Mutations in a minibinder against a thioredoxin family protein

The target is a thioredoxin family protein from a Candidatus Helarchaeota archaeon.

Target sequence: MSKGEQEVDEELERIRKKKLQQLKYEVTHPKEDKPKFDTGGKVYWLSVLNFWELVRKYTKVVIECYADWCRPCKALEPILMKLASMHREILFAKLDIDKSAVIADQFQVQGVPTILFFRNGSLVDRQSGAIPIKTIEAHIRKFLG

Starting binder sequence: GLEDLSEEELERLEEKVLRSMRFFEEYMSSGASRSLSRRRRRRLYRRMMRAFLRMLRAIRRARRQ

Here is the predicted structure of the unmutated complex.
Amino acid sequence: MSKGEQEVDEELERIRKKKLQQLKYEVTHPKEDKPKFDTGGKVYWLSVLNFWELVRKYTKVVIECYADWCRPCKALEPILMKLASMHREILFAKLDIDKSAVIADQFQVQGVPTILFFRNGSLVDRQSGAIPIKTIEAHIRKFLG
Amino acid sequence: GLEDLSEEELERLEEKVLRSMRFFEEYMSSGASRSLSRRRRRRLYRRMMRAFLRMLRAIRRARRQ
């Protein structure tokens, strides 16, 4: 092994030790779960053109499935806006079941409103009906933790 | 409609459809879709790809005008 290779190996070992120190710090001081994007505290609109990207890229996604003819869905709008502002690590979004019927059917959305909960790209909970904010928060704690 | 979009807007829309298709294919090959039966996976794939391809054909037709 040449002298230059030994010097490179030593530098790599020093970098490795710094990484180990950083990992030990992170284990004892866990960072909050960062989404791939800061959601900005807003409610997003989903379509067939962005659904698959967004549910994959965000660790935690909560989706209201709605329709324009759904009167109870209007009551959920301020609730979702409030939850989005409180949970910037969660993507809160709306999906129009008439415009995205393939997606709604895929997740067995048979009525509106329906709330879908995704973690790491997988559906982990589905709640039908207009449910109060405290119920939504309970499901966030239970399934998106 | 599509006829109201500029060439640049049509190009961006086409890129968006192609990008969405890639993420959909990733979902279909990932563990997130494995809870689906084989029959439901085939149905989802057929319906989503039909929608994407229909959009692409419409966009490409508009771009040739």
């Amino acid at each position: 092994m040449s002298k230059g290779e030994q010097e490179v190996d030593e530098e790599l070992e020093r970098i490795r030790k710094k990484k180990l120190q950083q990992l030990k710090y992170e284990v004892t001081h866990p960072k909050e779960d960062k989404p791939k994007f800061d959601t900005g505290g807003k409610v997003y609109w989903l379509s067939v053109l962005n659904f698959w990207e967004l549910v994959r890229k965000y660790t935690k996604v909560v989706i209201e499935c709605y329709a324009d003819w759904c009167r109870p869905c209007k009551a959920l709008e301020p609730i979702l806006m409030k939850l989005a502002s409180m949970h910037r690590e969660i993507l809160f979004a709306k999906l129009d079941i008439d415009k995205s019927a393939v997606i709604a059917d895929q997740f067995q959305v048979q009525g509106v409103p329906t709330i879908l909960f995704f973690r790491n790209g997988s559906l982990v909970d589905r709640q039908s009906g207009a449910i109060p904010i405290k119920t939504i928060e309970a499901h966030i704690r239970k399934f998106l933790g | 409609g599509l006829e109201d979009l500029s060439e640049e807007e049509l190009e961006r829309l086409e890129e968006k459809v192609l990008r969405s298709m890639r993420f959909f294919e990733e979902y279909m090959s990932s563990g997130a879709s494995r809870s689906l039966s084989r029959r439901r996976r085939r149905r989802l794939y057929r319906r989503m790809m039909r929608a994407f391809l229909r959009m692409l054909r419409a966009i490409r037709r508009a771009r040739r005008q």

All structures described here, and all gains, losses and neutral effects, are computed estimates rather than measurements.

For S35Q with L44F, the predicted outcome is a gain of affinity. In the binder's third helix, L44 reaches only target Q106, whereas F44 also lies against W52 and V102. Position 35, in the second helix, has no stable contact before or after, and binder L36 loses its packing against Q106. The broader hydrophobic contact of the ring is the likelier cause, although the pair is not separated. Both mutations enter the running best.

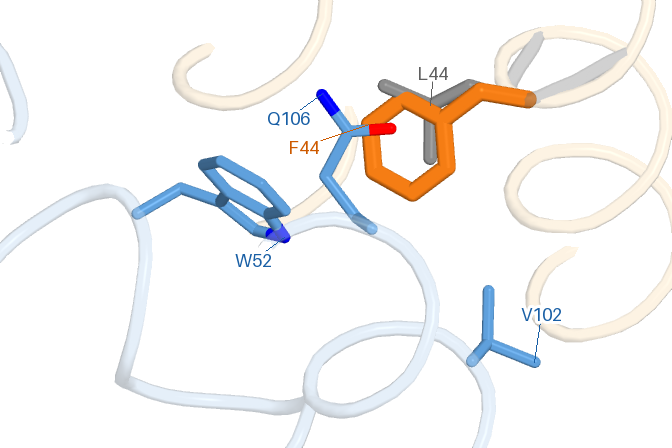
L44F beside target W52, V102 and Q106, with the old side chain in gray, the new one in orange and target residues in blue. Only one of the repeated predictions is pictured each time, with dashes for its possible hydrogen bonds; the discussion ignores those that don't recur across predictions.

E15L yields a binder predicted to be equivalent to the running best. E15, in the first helix, has no lasting contact, while the leucine meets target L23 and V27 in a shifted pose. This extra nonpolar contact brings no evident benefit, and the mutation is not kept.

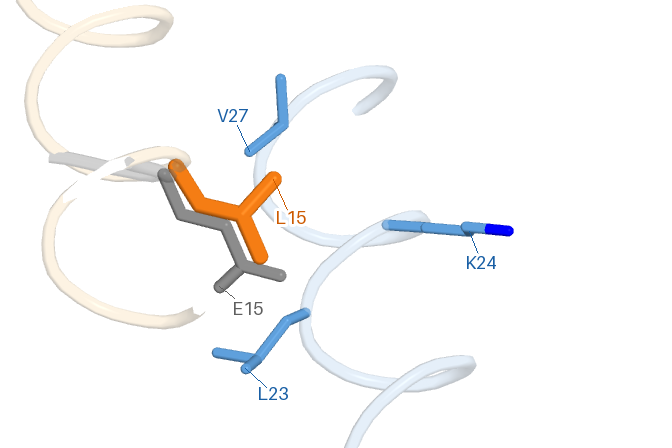
E15L with target L23, K24 and V27.

With Y27W, the model indicates a likely better binder. The tyrosine, in the first helix, rests on target W52 alone. Tryptophan retains that contact, extends to F107 and forms a hydrogen bond to the backbone of G121. Its larger ring system and NH donor plausibly suit a site that offers both aromatic surface and an accessible backbone. This variant becomes the running best.

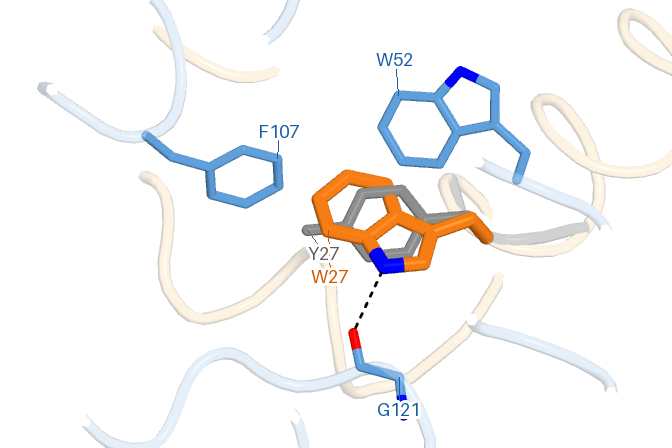
Y27W with target W52, F107 and G121.

Modelling L13M with F44M suggests essentially unchanged binding. Binder L13 only grazes target L49, and M13 makes no steady contact. M44 keeps Q106 but gives up W52 and V102. The contacts do not explain why this costs so little, and the result cautions against treating a ring at position 44 as essential. Neither mutation is retained.

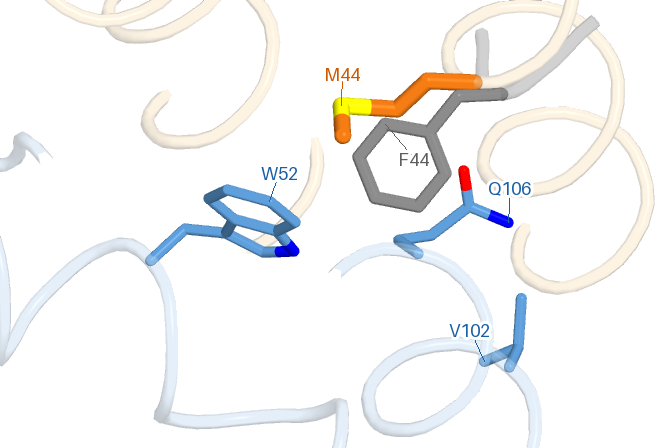
F44M with target W52, V102 and Q106.

The variant with V17I and A32V is predicted to underperform the running best. Binder position 17 contacts target L49 with either side chain, while V32, in the second helix, adds G121 to the existing contact with S122. Binder R19 stops packing against target E53. The added bulk may fit poorly at either site, but the loss cannot be assigned to one, and both mutations are dropped.

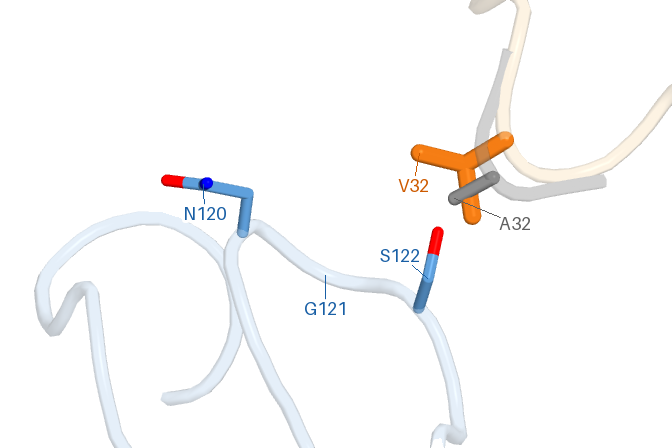
A32V with target N120, G121 and S122.

Introducing R40P and R47T gives a decline in predicted binding. In the binder's third helix, T47 still touches target V102 but, being short and neutral, cannot form the salt bridge that R47 makes with D105. P40 loses the arginine's marginal contact with Q106 and Q108, and proline may also disturb the helix. The R19 packing on E53 is again absent. Either mutation could be responsible, and the running best stands.

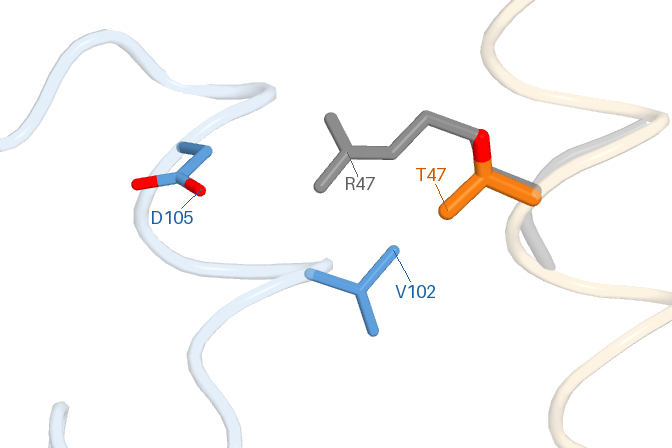
R47T with target V102 and D105.

For R19Y with F44Y, the predicted outcome is a large loss of affinity. Tyrosine at binder position 19 removes both the packing and the salt bridge with target E53. Y44 leaves W52 and V102 for D105 and Q106, perhaps because its hydroxyl prefers polar surroundings. The pose shifts, binder M48 reaches target I103, and the hydrogen bond from binder S20 moves from the backbone of target V48 to that of L49. The two effects are not separable, and the variant is discarded.

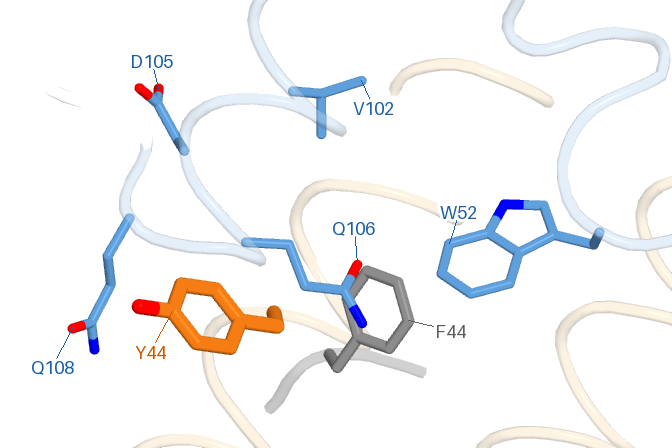
F44Y with target W52, V102, D105, Q106 and Q108.

M48G yields a binder predicted to be looser than the running best. The methionine, in the third helix, covers target V48, W52 and V102, whereas glycine only brushes Q106. Binder F44 also loses V102, and binder E26 comes near the like-charged target E26. This single mutation supports a role for M48 in filling the hydrophobic patch, though glycine may weaken the helix as well. M48 is retained.

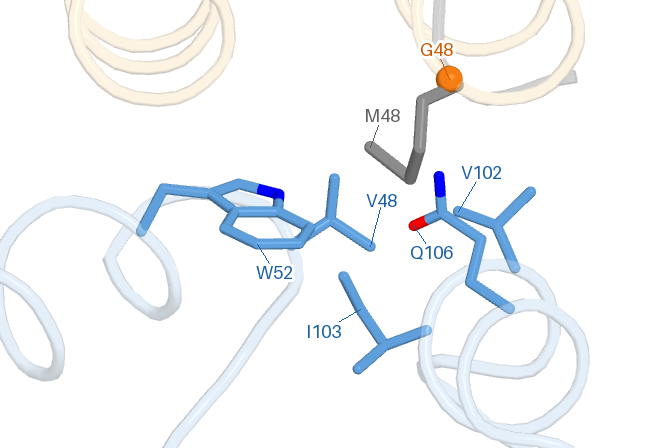
M48G with target V48, W52, V102, I103 and Q106.

E15L, now in the binder that carries W27, is predicted to be on par with the running best. The pose shifts, but this time the leucine finds no steady partner, so its earlier contact is not reproduced. Binder R19 loses its packing on target E53, which shows that this change need not bring a penalty. E15 stays.

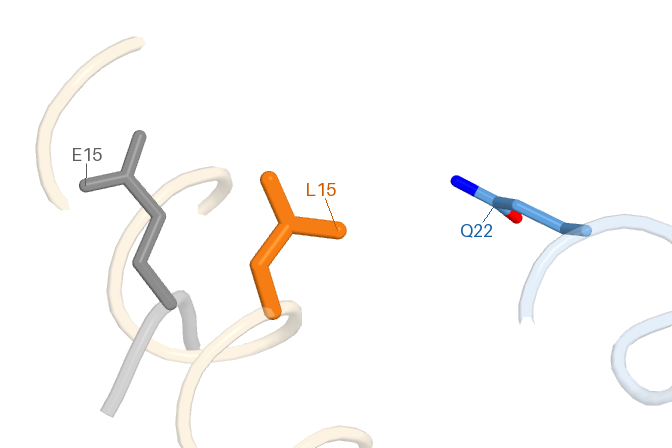
E15L with target Q22.

Modelling F23I with R40K suggests much poorer binding. In the binder's first helix, I23 touches the same target residues as the phenylalanine, W52, E53 and R56, while K40 loses the faint contacts of R40. The pose shifts, R19 no longer packs on E53, and binder S20 loses its packing on target L49 as its hydrogen bond again moves from V48 to L49. A branched side chain may seat the helix differently from a flat ring, although F23I is not tested alone. Neither mutation is kept.

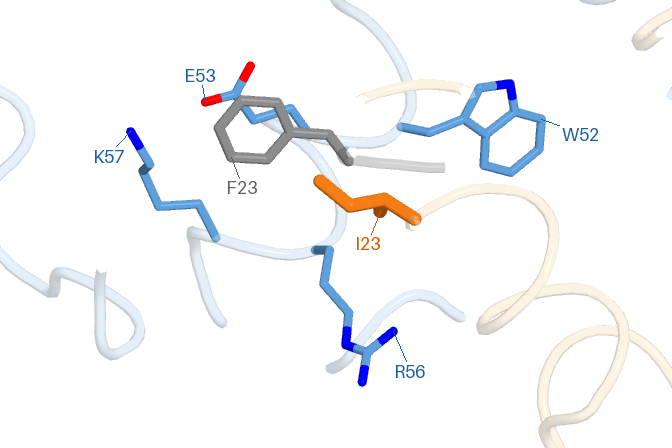
F23I with target W52, E53, R56 and K57.

The variant with A32R and L53A is computed to underperform the running best. Binder R32 exchanges the alanine's contact with target S122 for packing on G121 and a hydrogen bond to the N120 backbone. In the third helix, A53 loses the contacts of L53 with target L12 and I15, and the R19 packing on E53 disappears too. Together with the A32V variant, this hints that position 32 prefers a small residue, but both results involve a second mutation. The running best is unchanged.

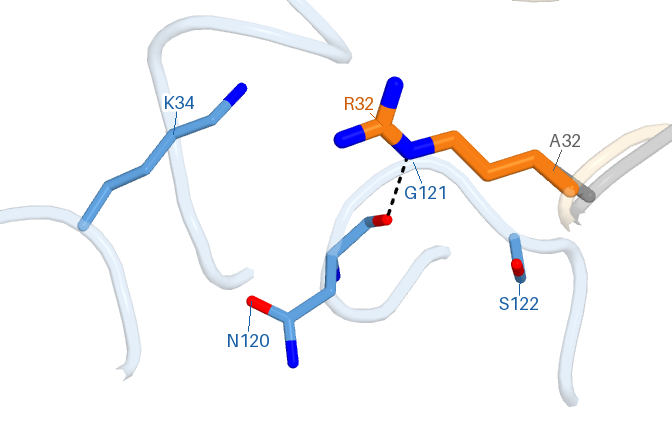
A32R with target K34, N120, G121 and S122.

Introducing F52R gives a steep decline in predicted binding. F52, in the binder's third helix, lies against target V48, and with arginine there the model finds no reliable pose. New contacts therefore cannot be described, but a charge is probably poorly tolerated beside this nonpolar surface. The mutation is rejected.

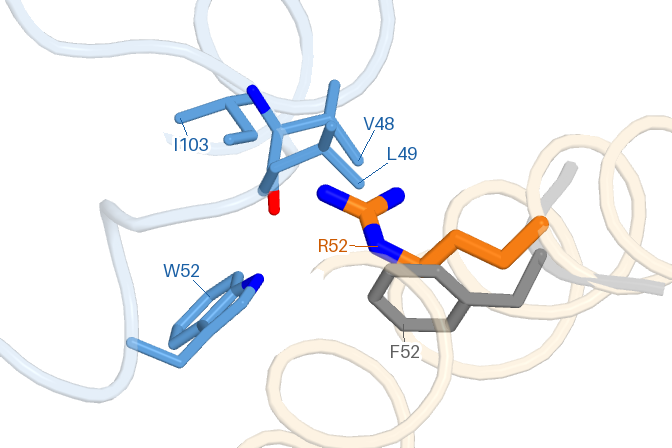
F52R laid onto the earlier design's pose, with target V48, L49, W52 and I103.

For F23Y with M48F, the predicted outcome is a large loss of affinity. Binder Y23 keeps target W52, E53 and R56 and adds K57, while F48 keeps W52 and V102 but trades V48 for I103. Binder F44 loses V102, R19 loses its packing on E53, and the S20 hydrogen bond once more moves from V48 to L49. Larger side chains may crowd an already well-filled site, though neither mutation can be singled out. Both are discarded.

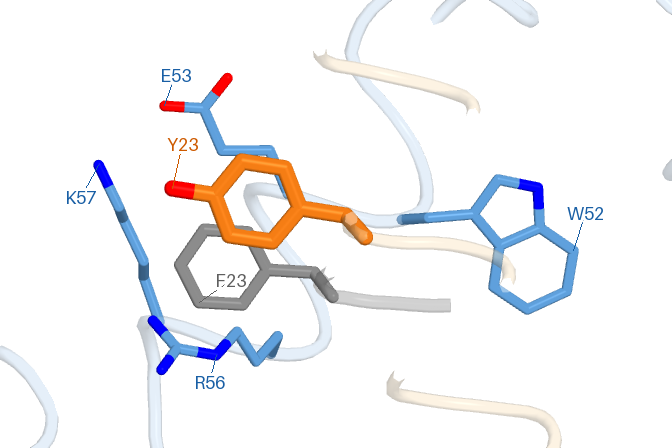
F23Y with target W52, E53, R56 and K57.

E15L with L53R yields a binder computed to be equivalent to the running best. In a shifted pose, binder L15 meets target L23, K24 and V27, binder E11 reaches L20, and R19 packs on V27 instead of E53. Binder R53 loses the leucine's contacts with target L12 and I15. These exchanges on the target's N-terminal segment either cancel or matter little, and neither mutation is carried forward.

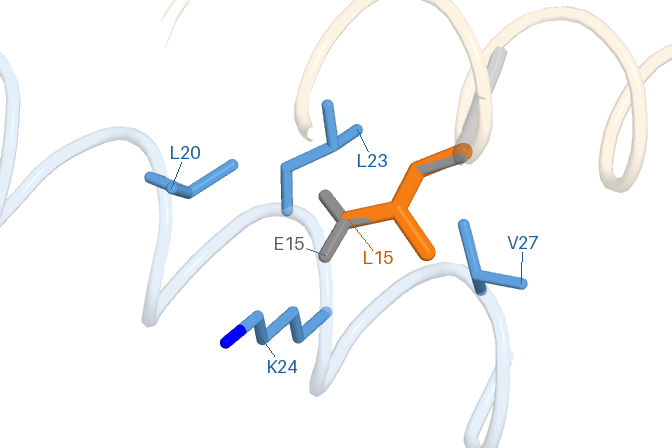
E15L with target L20, L23, K24 and V27.

With E25K, the binder is likely on par with the running best in the model. The pose shifts, but neither side chain at this first-helix position holds a contact with the target, which presumably explains why the charge reversal is tolerated. E25 stays.

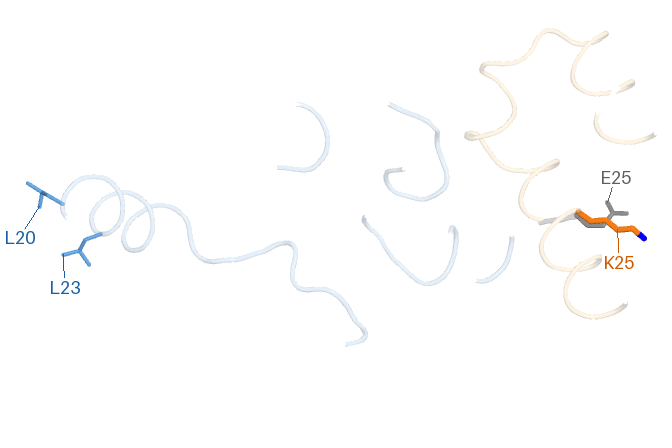
E25K with target L20 and L23.

Modelling E25M with W27Y suggests poorer binding. Binder position 25 remains without stable contacts, while the return to tyrosine at 27 keeps target W52 but loses F107 and the hydrogen bond to G121. Since Y27W alone gives a predicted gain and E25K is neutral, the reversion is the probable cause. The running best keeps E25 and W27.

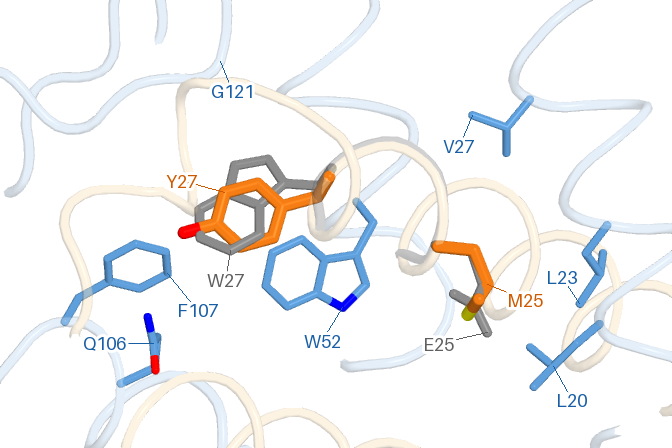
W27Y and E25M with target L20, L23, V27, W52, Q106, F107 and G121.

The variant with L36F and F52L is predicted to outperform the running best. In the loop before the binder's third helix, L36 only skims target Q106, whereas F36 lies against F107, which W27 also contacts. L52 stays nonpolar but has only slight contact with target V48, and the pose shifts. The new aromatic pairing is a plausible source of the gain, although neither mutation is isolated. Both enter the running best.

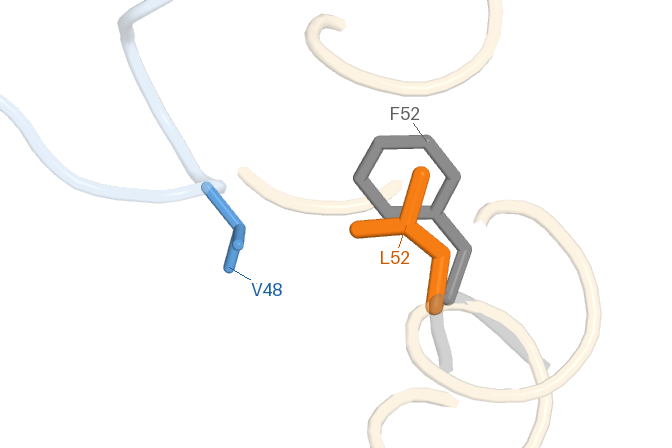
F52L with target V48.

Introducing Q35I gives no appreciable shift in predicted binding. In the current running best, binder Q35 rests on target S122 and forms a hydrogen bond to the L123 backbone. Isoleucine replaces these with packing on L123, and as the pose shifts, binder E26 packs on target R56 and F36 on Q106. The new packing may offset the lost hydrogen bond, and Q35 is retained.

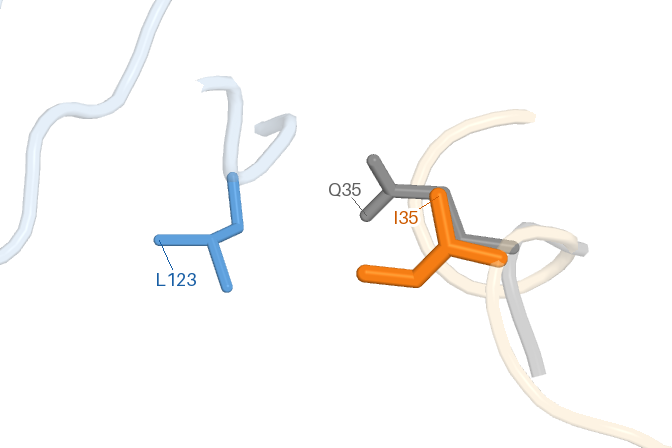
Q35I with target L123.

The best design overall carries Y27W, S35Q, L36F, L44F and F52L. It is predicted to bind far better than the starting binder, with a confidently modelled interface.

Final binder sequence: GLEDLSEEELERLEEKVLRSMRFFEEWMSSGASRQFSRRRRRRFYRRMMRALLRMLRAIRRARRQ

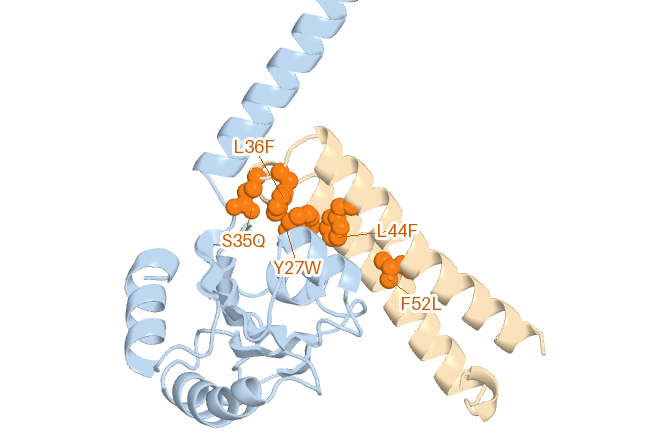
The final complex, with the target in pale blue, the binder in pale orange and the side chains that differ from the start as orange spheres.

The predictions favor a binder that covers the hydrophobic surface around target W52, including V48, L49, V102 and F107. Binder F23, F24, W27, F44 and M48 surround W52, F36 joins W27 on F107, and V17 and M55 cover L49. The clearest evidence, from single mutations, supports tryptophan at 27, with its hydrogen bond to G121, a substantial nonpolar side chain such as methionine at 48, and avoiding arginine at 52, where leucine is tolerated. Paired mutations point less firmly to phenylalanine at 23 and 36, phenylalanine or methionine at 44, and alanine at 32.

Around this core, the favored design keeps salt bridges from binder R19, E26 and R47 to target E53, R56 and D105, respectively, and hydrogen bonds from binder S20, Q35 and R40 to the target backbone. The predictions disfavor emptying position 48 and, with less certainty, enlarging 32, removing the arginine at 19 or 47, or placing proline at 40. They also disfavor the combinations that move the S20 hydrogen bond from V48 to L49, each of which comes with a large computed loss. The mutations tried at binder positions 15 and 25 offer no predicted benefit.